The target is a bacterial RNase III domain-containing protein.

Target sequence: MAEQELAWTGDAVLGLFARQHVLARLGRIDTPAFLELTSNGFLSCMGRPTRIEAEIGLVYNREGLAAAFSYIEARLLPTWRTQQSRRARQRSAR

Starting minibinder: MSEREEREVEAALRVLAQHALQRPGEPSAPLVEEGLRTLAIFFGADLSVLRRRAAEIYDRLRA

The predicted pose of the binder on its target:
């Protein structure tokens, strides 16, 4: 069950990244922003959620925490930013 | 803190402890400290308590 174990690790790494990112970006705790970045719905935009998390866990195990954070920044954040912009425009258009 | 929140904190502390074990030295310490501060803020937890818990996990992983 190597994928599930890696995904468990990757989920913890992603959760830590997401909380740190939200605090840095917004200057406050924002639970909805955190939940969105870590959600299966969001991860599904890029592939199977368990596989995405397992890939994060693998980078973490092989290259360490900083590399895993860089991986998340490169792979997940661009899509997350796009979705935040779309939601802002949709709220304004109403 | 709920039992689910405790499990999330424990998992994050394990990530930080494992990182410190695999990468001893000064470059890894700032990442561990930043992570502990993040957890303290998000979960309303005492930073010194979290640091102690991470050290205990570190010792268990090393054994």
């Amino acid at each position: 069950m190597a994928e599930q174990e890696l995904a468990w690790t990757g989920d913890a790494v992603l959760g830590l990244f997401a909380r740190q990112h939200v605090l840095a970006r917004l200057g406050r705790i924002d639970t909805p922003a955190f939940l969105e970045l870590t959600s299966n719905g969001f991860l599904s935009c890029m592939g199977r959620p368990t596989r995405i998390e397992a890939e994060i866990g693998l980078v973490y195990n092989r290259e360490g925490l900083a590399a895993a954070f860089s991986y998340i920044e490169a792979r997940l954040l661009p899509t997350w930013r796009t979705q935040q912009s779309r939601r802002a425009r949709q709220r304004s258009a109403r | 803190m709920s039992e689910r929140e405790e499990r999330e904190v424990e998992a994050a502390l394990r990530v930080l402890a494992q990182h410190a074990l695999q990468r001893p030295g000064e470059p890894s310490a700032p990442l561990v400290e930043e992570g502990l501060r993040t957890l303290a803020i998000f979960f309303g937890a005492d930073l010194s308590v979290l640091r102690r818990r991470a050290a205990e996990i570190y010792d268990r992983l090393r054994a």

Every structure and every verdict on binding here comes from a computed prediction of the interface, not from a measurement.

## Design 1: positions 8 and 19

The binder's first helix takes two edits, Glu8→His and His19→Ile. Glu8 forms a salt bridge with target Arg19, while His19 lies against target Tyr60 and Leu65 and hydrogen-bonds to both.

The modelled interface deteriorates sharply, leaving no reliable binding pose, so the starting design remains the baseline. Losing the charge pair could be responsible, as could replacing a flat ring with a branched side chain.

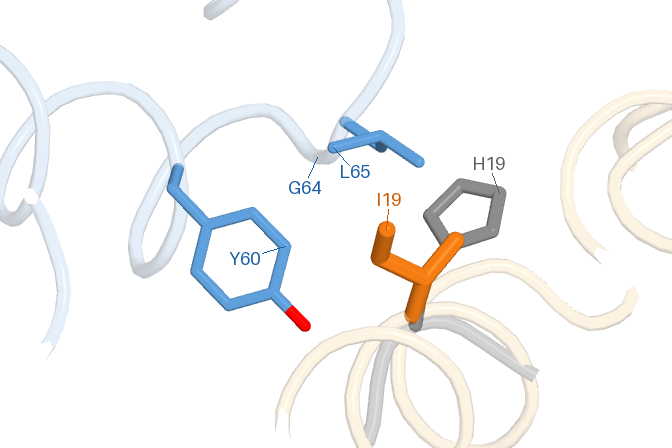
His19→Ile is overlaid on the baseline pose near target Tyr60, Gly64 and Leu65, with the old side chain gray, the new one orange and the target blue. These views use one predicted model apiece and draw its polar contacts as dashes; only those that persist from model to model count as bonds in the text.

## Design 2: positions 15, 39 and 42

This design combines Val15→Asp, Leu39→Tyr and Phe42→Trp. Val15 touches target Ala12, Val13 and Tyr60. On the second helix, Leu39 meets target Leu16, and Phe42 sits among target Arg19, Leu23, Ile29 and Phe34.

Predicted affinity falls steeply, no credible pose emerges, and the edits are dropped. Burying aspartate's charge on a nonpolar patch is a plausible cause, though either larger ring might also crowd the interface.

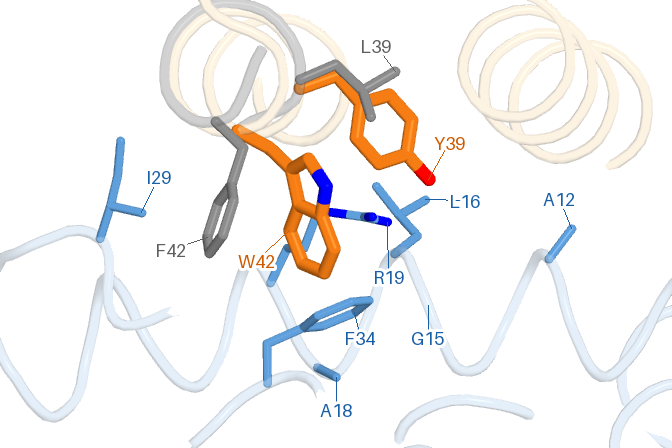
Phe42→Trp and Leu39→Tyr are overlaid on the baseline pose near target Leu16, Arg19, Ile29 and Phe34.

## Design 3: position 19

The only edit is His19→Phe, at the ring resting on target Tyr60 and Leu65.

Predicted affinity holds steady, and the baseline keeps histidine. Phenylalanine preserves that packing and the backbone hydrogen bond to Tyr60, and adds target Gly64. The hydrogen bonds to the backbones of target Leu65 and, from binder Arg23, target Glu63 disappear. A flat ring seems to matter more here than histidine's polar atoms.

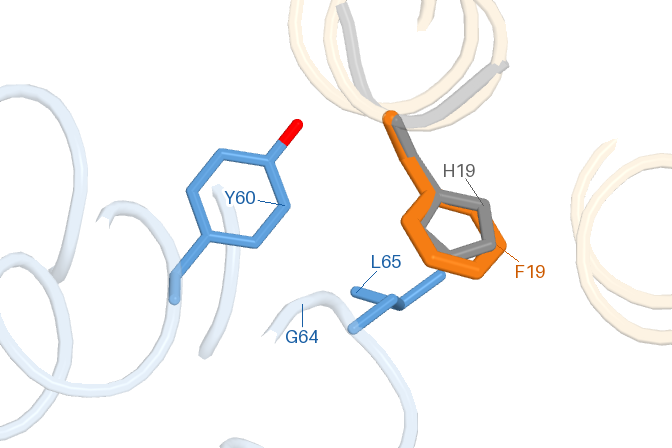
His19→Phe is shown with target Tyr60, Gly64 and Leu65.

## Design 4: positions 41 and 42

Ile41→Val and Phe42→Leu shrink two neighbors on the second helix. Both original residues touch target Leu23 and Ile29, and Phe42 also reaches target Arg19 and Phe34.

The pair is predicted to destabilize the complex severely and is discarded. With no dependable pose to inspect, one can only infer that the smaller side chains underfill this largely hydrophobic pocket.

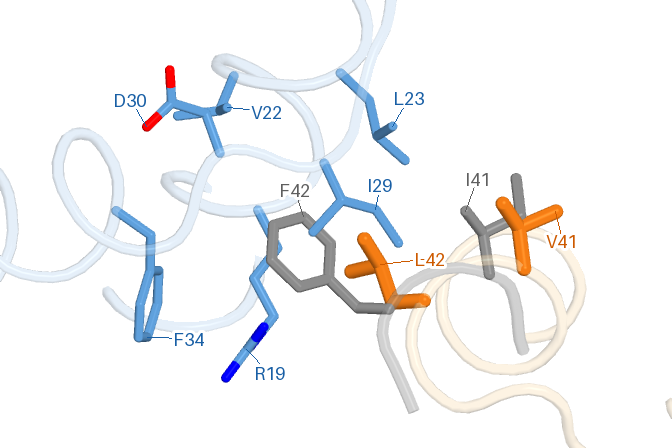
Phe42→Leu and Ile41→Val are shown with target Arg19, Leu23, Ile29 and Phe34.

## Design 5: positions 42 and 48

Phe42→Trp enlarges the ring in that same pocket. It comes with Ser48→Asp on the third helix, where serine makes no lasting target contact.

The modelled interface improves, and this becomes the baseline. Trp42 keeps all of phenylalanine's partners and adds target Val22 and Asp30, although binder Ile41 loses target Ile29. Asp48 stays off the target, so better pocket filling is the likelier explanation, but neither edit is tested alone. Design 2's trouble now points toward its other edits.

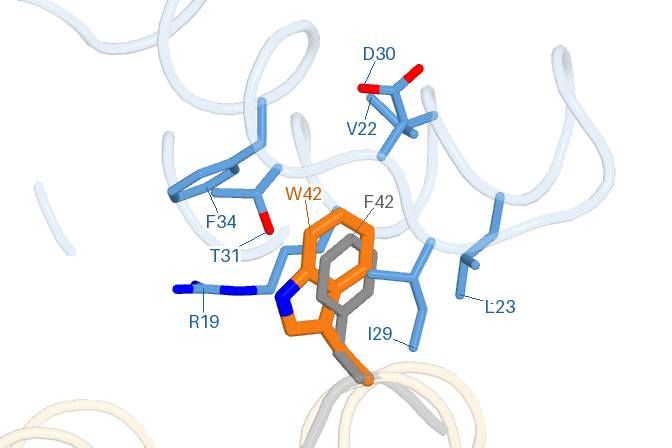
Phe42→Trp is shown with target Arg19, Val22, Leu23, Ile29, Asp30 and Phe34.

## Design 6: positions 18, 31 and 35

The edits are Gln18→Lys, Leu31→Tyr and Gly35→Pro. Gln18 lies on target Tyr60 and hydrogen-bonds to target Asn61. Leu31 contacts target Leu65 and Ala66, while Gly35 grazes target Leu16 and Gln20.

Together they are expected to reduce affinity, so the baseline stands. Lys18 loses the hydrogen bond, Tyr31 loses Leu65, and Pro35 gains nothing. Proline may also strain the second helix, since it cannot donate a backbone hydrogen bond.

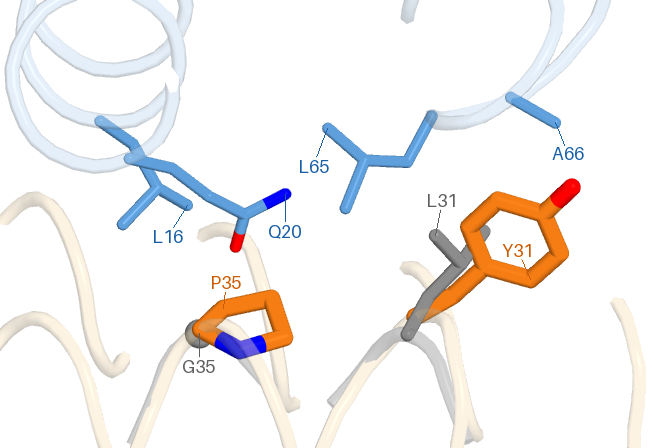
Leu31→Tyr and Gly35→Pro are shown with target Leu16, Gln20, Leu65 and Ala66.

## Design 7: positions 16, 34 and 39

Here the binder receives Leu16→Arg, Glu34→Pro and Leu39→Met. Its Leu16 and Leu39 both touch the target's own Leu16, and Glu34 rests against target Gln20.

The predicted effect is strongly negative, with no trustworthy pose, and nothing is kept. Methionine is a mild substitution, so suspicion falls on the charge introduced into a nonpolar contact and the proline placed within a helix.

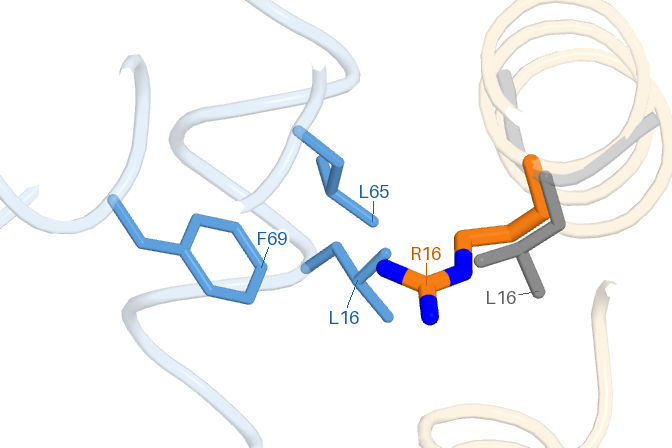
Binder Leu16→Arg is overlaid on the baseline pose near target Leu16, Leu65 and Phe69.

## Design 8: position 12

Ala12→Ile changes a residue on the binder's first helix that has no consistent contact with the target.

Predicted affinity rises, and Ile12 joins the baseline. It nestles against target Ala12 and Leu16, probably covering nonpolar surface that alanine is too short to reach. Nearby contacts shift too: binder Leu16 and Leu39 leave target Leu16, while binder Thr38 picks it up and gains a hydrogen bond to target Gln20.

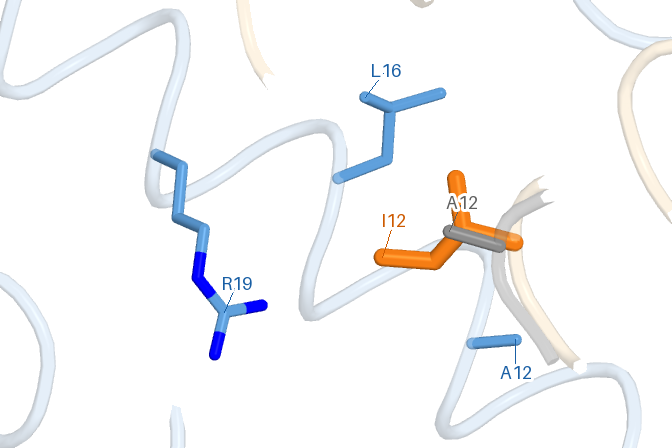
Binder Ala12→Ile is shown with target Ala12, Leu16 and Arg19.

## Design 9: positions 11, 12 and 31

Ala11→Arg, Ile12→Glu and Leu31→Tyr come together. Ala11 only brushes target Ala12, Ile12 covers target Ala12 and Leu16, and Leu31 meets target Leu65 and Ala66.

These edits are predicted to destabilize the complex greatly and are set aside. No convincing pose remains. Glutamate on the hydrophobic patch is a likely liability, although the long Arg11 or the bulky Tyr31 could contribute.

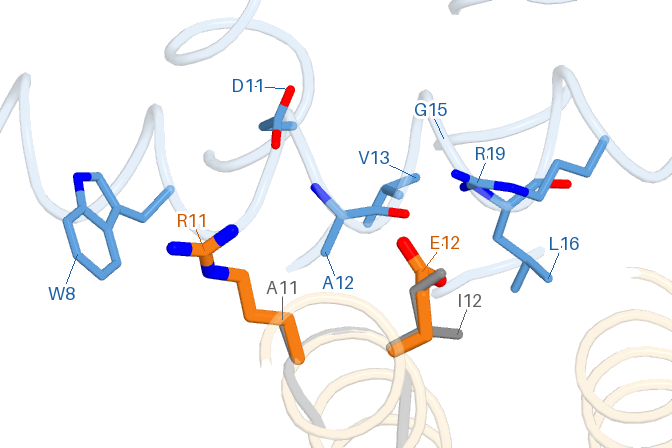
Ile12→Glu and Ala11→Arg are overlaid on the baseline pose near target Trp8, Ala12, Val13 and Leu16.

## Design 10: positions 14, 18 and 34

This design makes Arg14→Phe, Gln18→Glu and Glu34→Asp. Arg14 skims target Tyr60, Gln18 contacts target Tyr60 and Asn61, and Glu34 lies against target Gln20.

The predicted effect is neutral, leaving the baseline unchanged. Phe14 and binder Ala11 now reach target Trp8, while Glu18 and Asp34 retain only faint contact with Tyr60 and Gln20. Gains and losses may cancel, or these contacts may simply count for little.

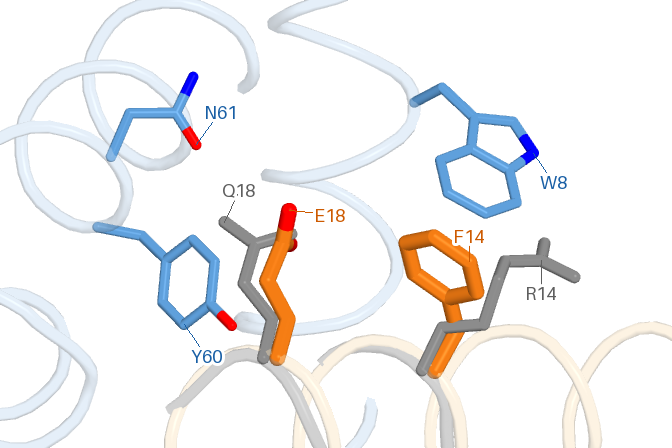
Gln18→Glu and Arg14→Phe are shown with target Trp8, Tyr60 and Asn61.

## Design 11: positions 27, 30 and 41

The second helix takes Pro27→Glu, Pro30→Arg and Ile41→Glu. Neither proline touches the target consistently, and Ile41 leans on target Leu23.

The combination is predicted to stabilize the complex, and all three edits enter the baseline. Glu41 still meets Leu23, and Glu27 and Arg30 make no regular target contact. Elsewhere, binder His19 gains target Gly64, and binder Arg23 touches target Glu63 and hydrogen-bonds to the backbone of target Arg62. Replacing the prolines may let the helix start and the preceding loop settle differently, but the edits' own contacts do not explain the gain.

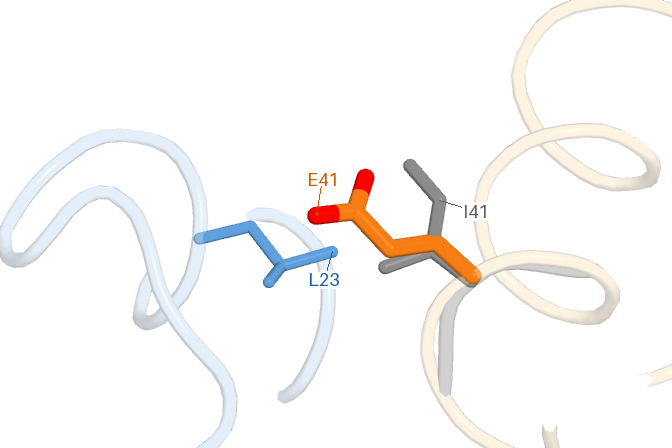
Ile41→Glu is shown with target Leu23.

## Design 12: position 41

Glu41→Ser shortens the side chain lying against target Leu23.

The modelled interface is essentially unchanged, and Glu41 stays. Serine makes only glancing contact with target Leu23 and Ile29, so packing here appears dispensable, at least beside Trp42. That makes Phe42→Leu the stronger suspect in design 4.

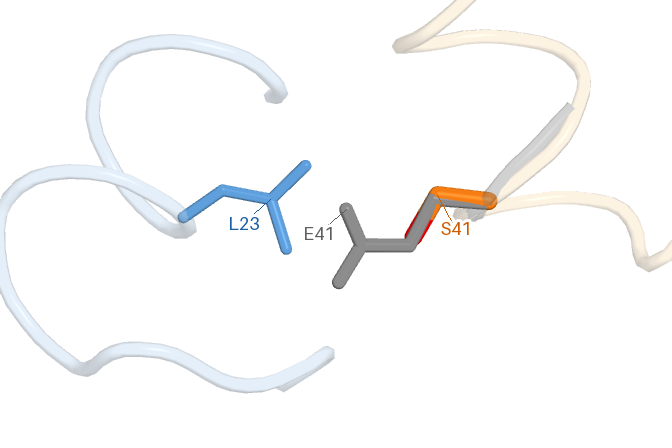
Glu41→Ser is shown with target Leu23.

## Design 13: position 38

Thr38→Lys replaces a compact residue that fits against target Leu16, Arg19 and Gln20 and hydrogen-bonds to Gln20.

Predicted affinity drops dramatically with this single edit, so threonine is retained. There is no reliable new pose, but lysine is probably too long for the space and would bring a positive charge close to target Arg19.

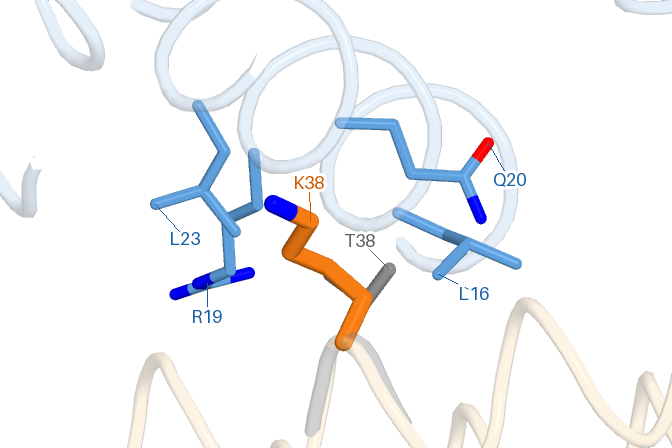
Thr38→Lys is overlaid on the baseline pose near target Leu16, Arg19, Gln20 and Leu23.

## Design 14: position 34

Glu34→Lys reverses the charge of a residue that, in the current baseline, hardly reaches target Gln20.

No real change in affinity is expected, and the edit is not adopted. Lys34 makes fuller contact with Gln20 to no evident benefit. Since glutamate, aspartate and lysine are all tolerated, charge seems unimportant here.

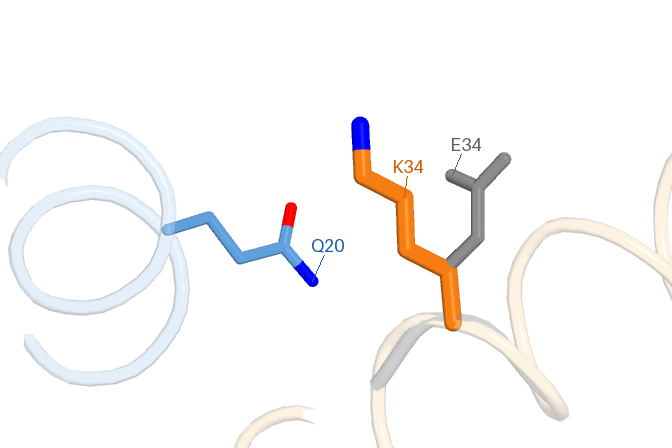
Glu34→Lys is shown with target Gln20.

## Design 15: position 41

Glu41→Ile restores the original side chain at the contact with target Leu23.

Predicted affinity stays level, and the baseline keeps glutamate. Isoleucine touches Leu23 just as glutamate does. This reversal suggests that the gain in design 11 comes from one or both proline replacements.

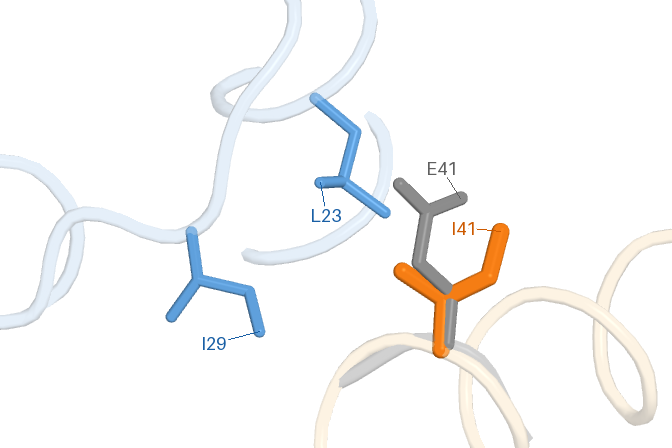
Glu41→Ile is shown with target Leu23 and Ile29.

## Design 16: positions 19 and 31

His19→Asn is paired with Leu31→Val. His19 spans target Tyr60, Gly64 and Leu65, with hydrogen bonds to Tyr60 and Leu65, and Leu31 touches target Ala66.

The modelled interface deteriorates badly, no pose is convincing, and both edits are dropped. Asparagine can form hydrogen bonds but lacks a ring, so the result fits the aromatic preference suggested by designs 1 and 3. The shorter Val31 may share the blame.

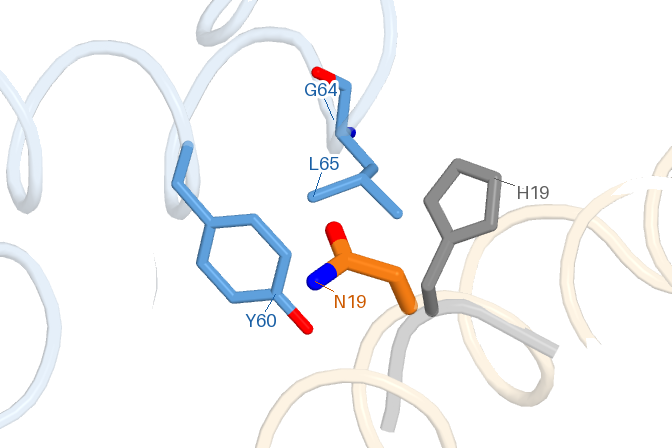
His19→Asn is overlaid on the baseline pose near target Tyr60, Gly64 and Leu65.

## Design 17: position 12

Ile12→Gln puts a polar, uncharged side chain where isoleucine covers target Ala12 and Leu16.

This edit is expected to reduce affinity drastically, and Ile12 stays. No dependable pose is found. Because even small alanine is tolerated, lost packing alone is an unlikely explanation. Burying a polar group on this nonpolar patch is probably costly, as glutamate in design 9 also suggests.

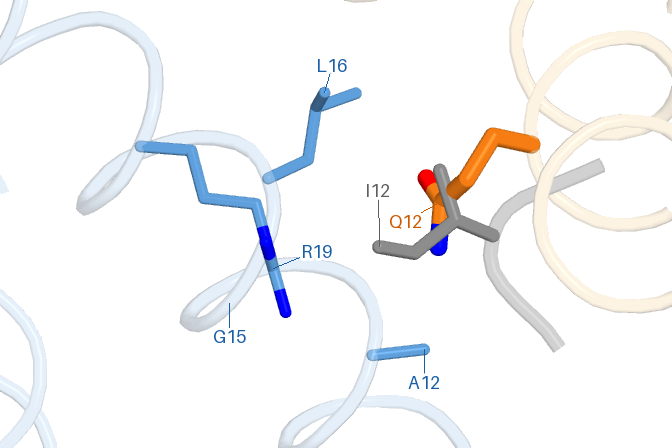
Ile12→Gln is shown with target Ala12, Gly15, Leu16 and Arg19.

## What the predictions favor

The best overall is design 11, carrying Ala12→Ile, Pro27→Glu, Pro30→Arg, Ile41→Glu, Phe42→Trp and Ser48→Asp. Its modelled interface is much better than the starting one, and its pose is predicted with confidence.

Final sequence: MSEREEREVEAILRVLAQHALQRPGEESARLVEEGLRTLAEWFGADLDVLRRRAAEIYDRLRA

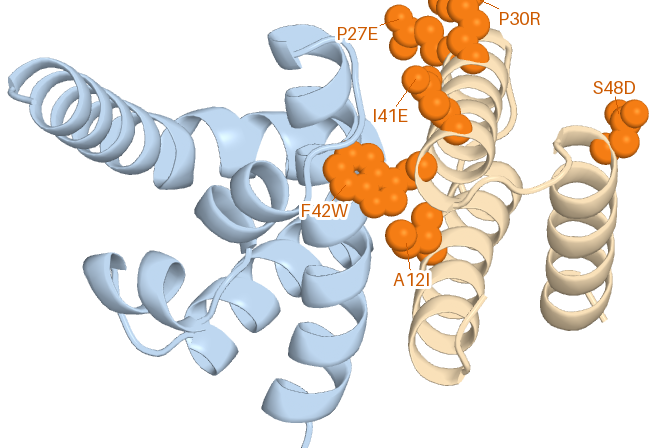
The final complex shows the target in pale blue, the binder in pale orange and the side chains that differ from the start as orange spheres.

The clearest predicted preferences are at two binder positions tested singly. Position 12 favors a hydrophobic side chain such as isoleucine over target Ala12 and Leu16, and position 38 favors compact threonine over lysine beside target Leu16, Arg19 and Gln20.

With less direct evidence, the predictions favor a large aromatic at binder position 42, in the pocket around target Leu23, Ile29 and Phe34, and a flat ring at position 19 against target Tyr60 and Leu65. Binder Val15, Leu31 and the Glu8 salt bridge to target Arg19 look worth preserving, although each is edited only alongside other residues. Positions 34 and 41 accept varied side chains.

The changes to avoid, by these predictions, are polar or charged groups on the nonpolar patch around target Ala12, Val13 and Leu16, a long positive side chain at binder position 38, loss of the rings at 19 and 42, and probably prolines in the binder's second helix.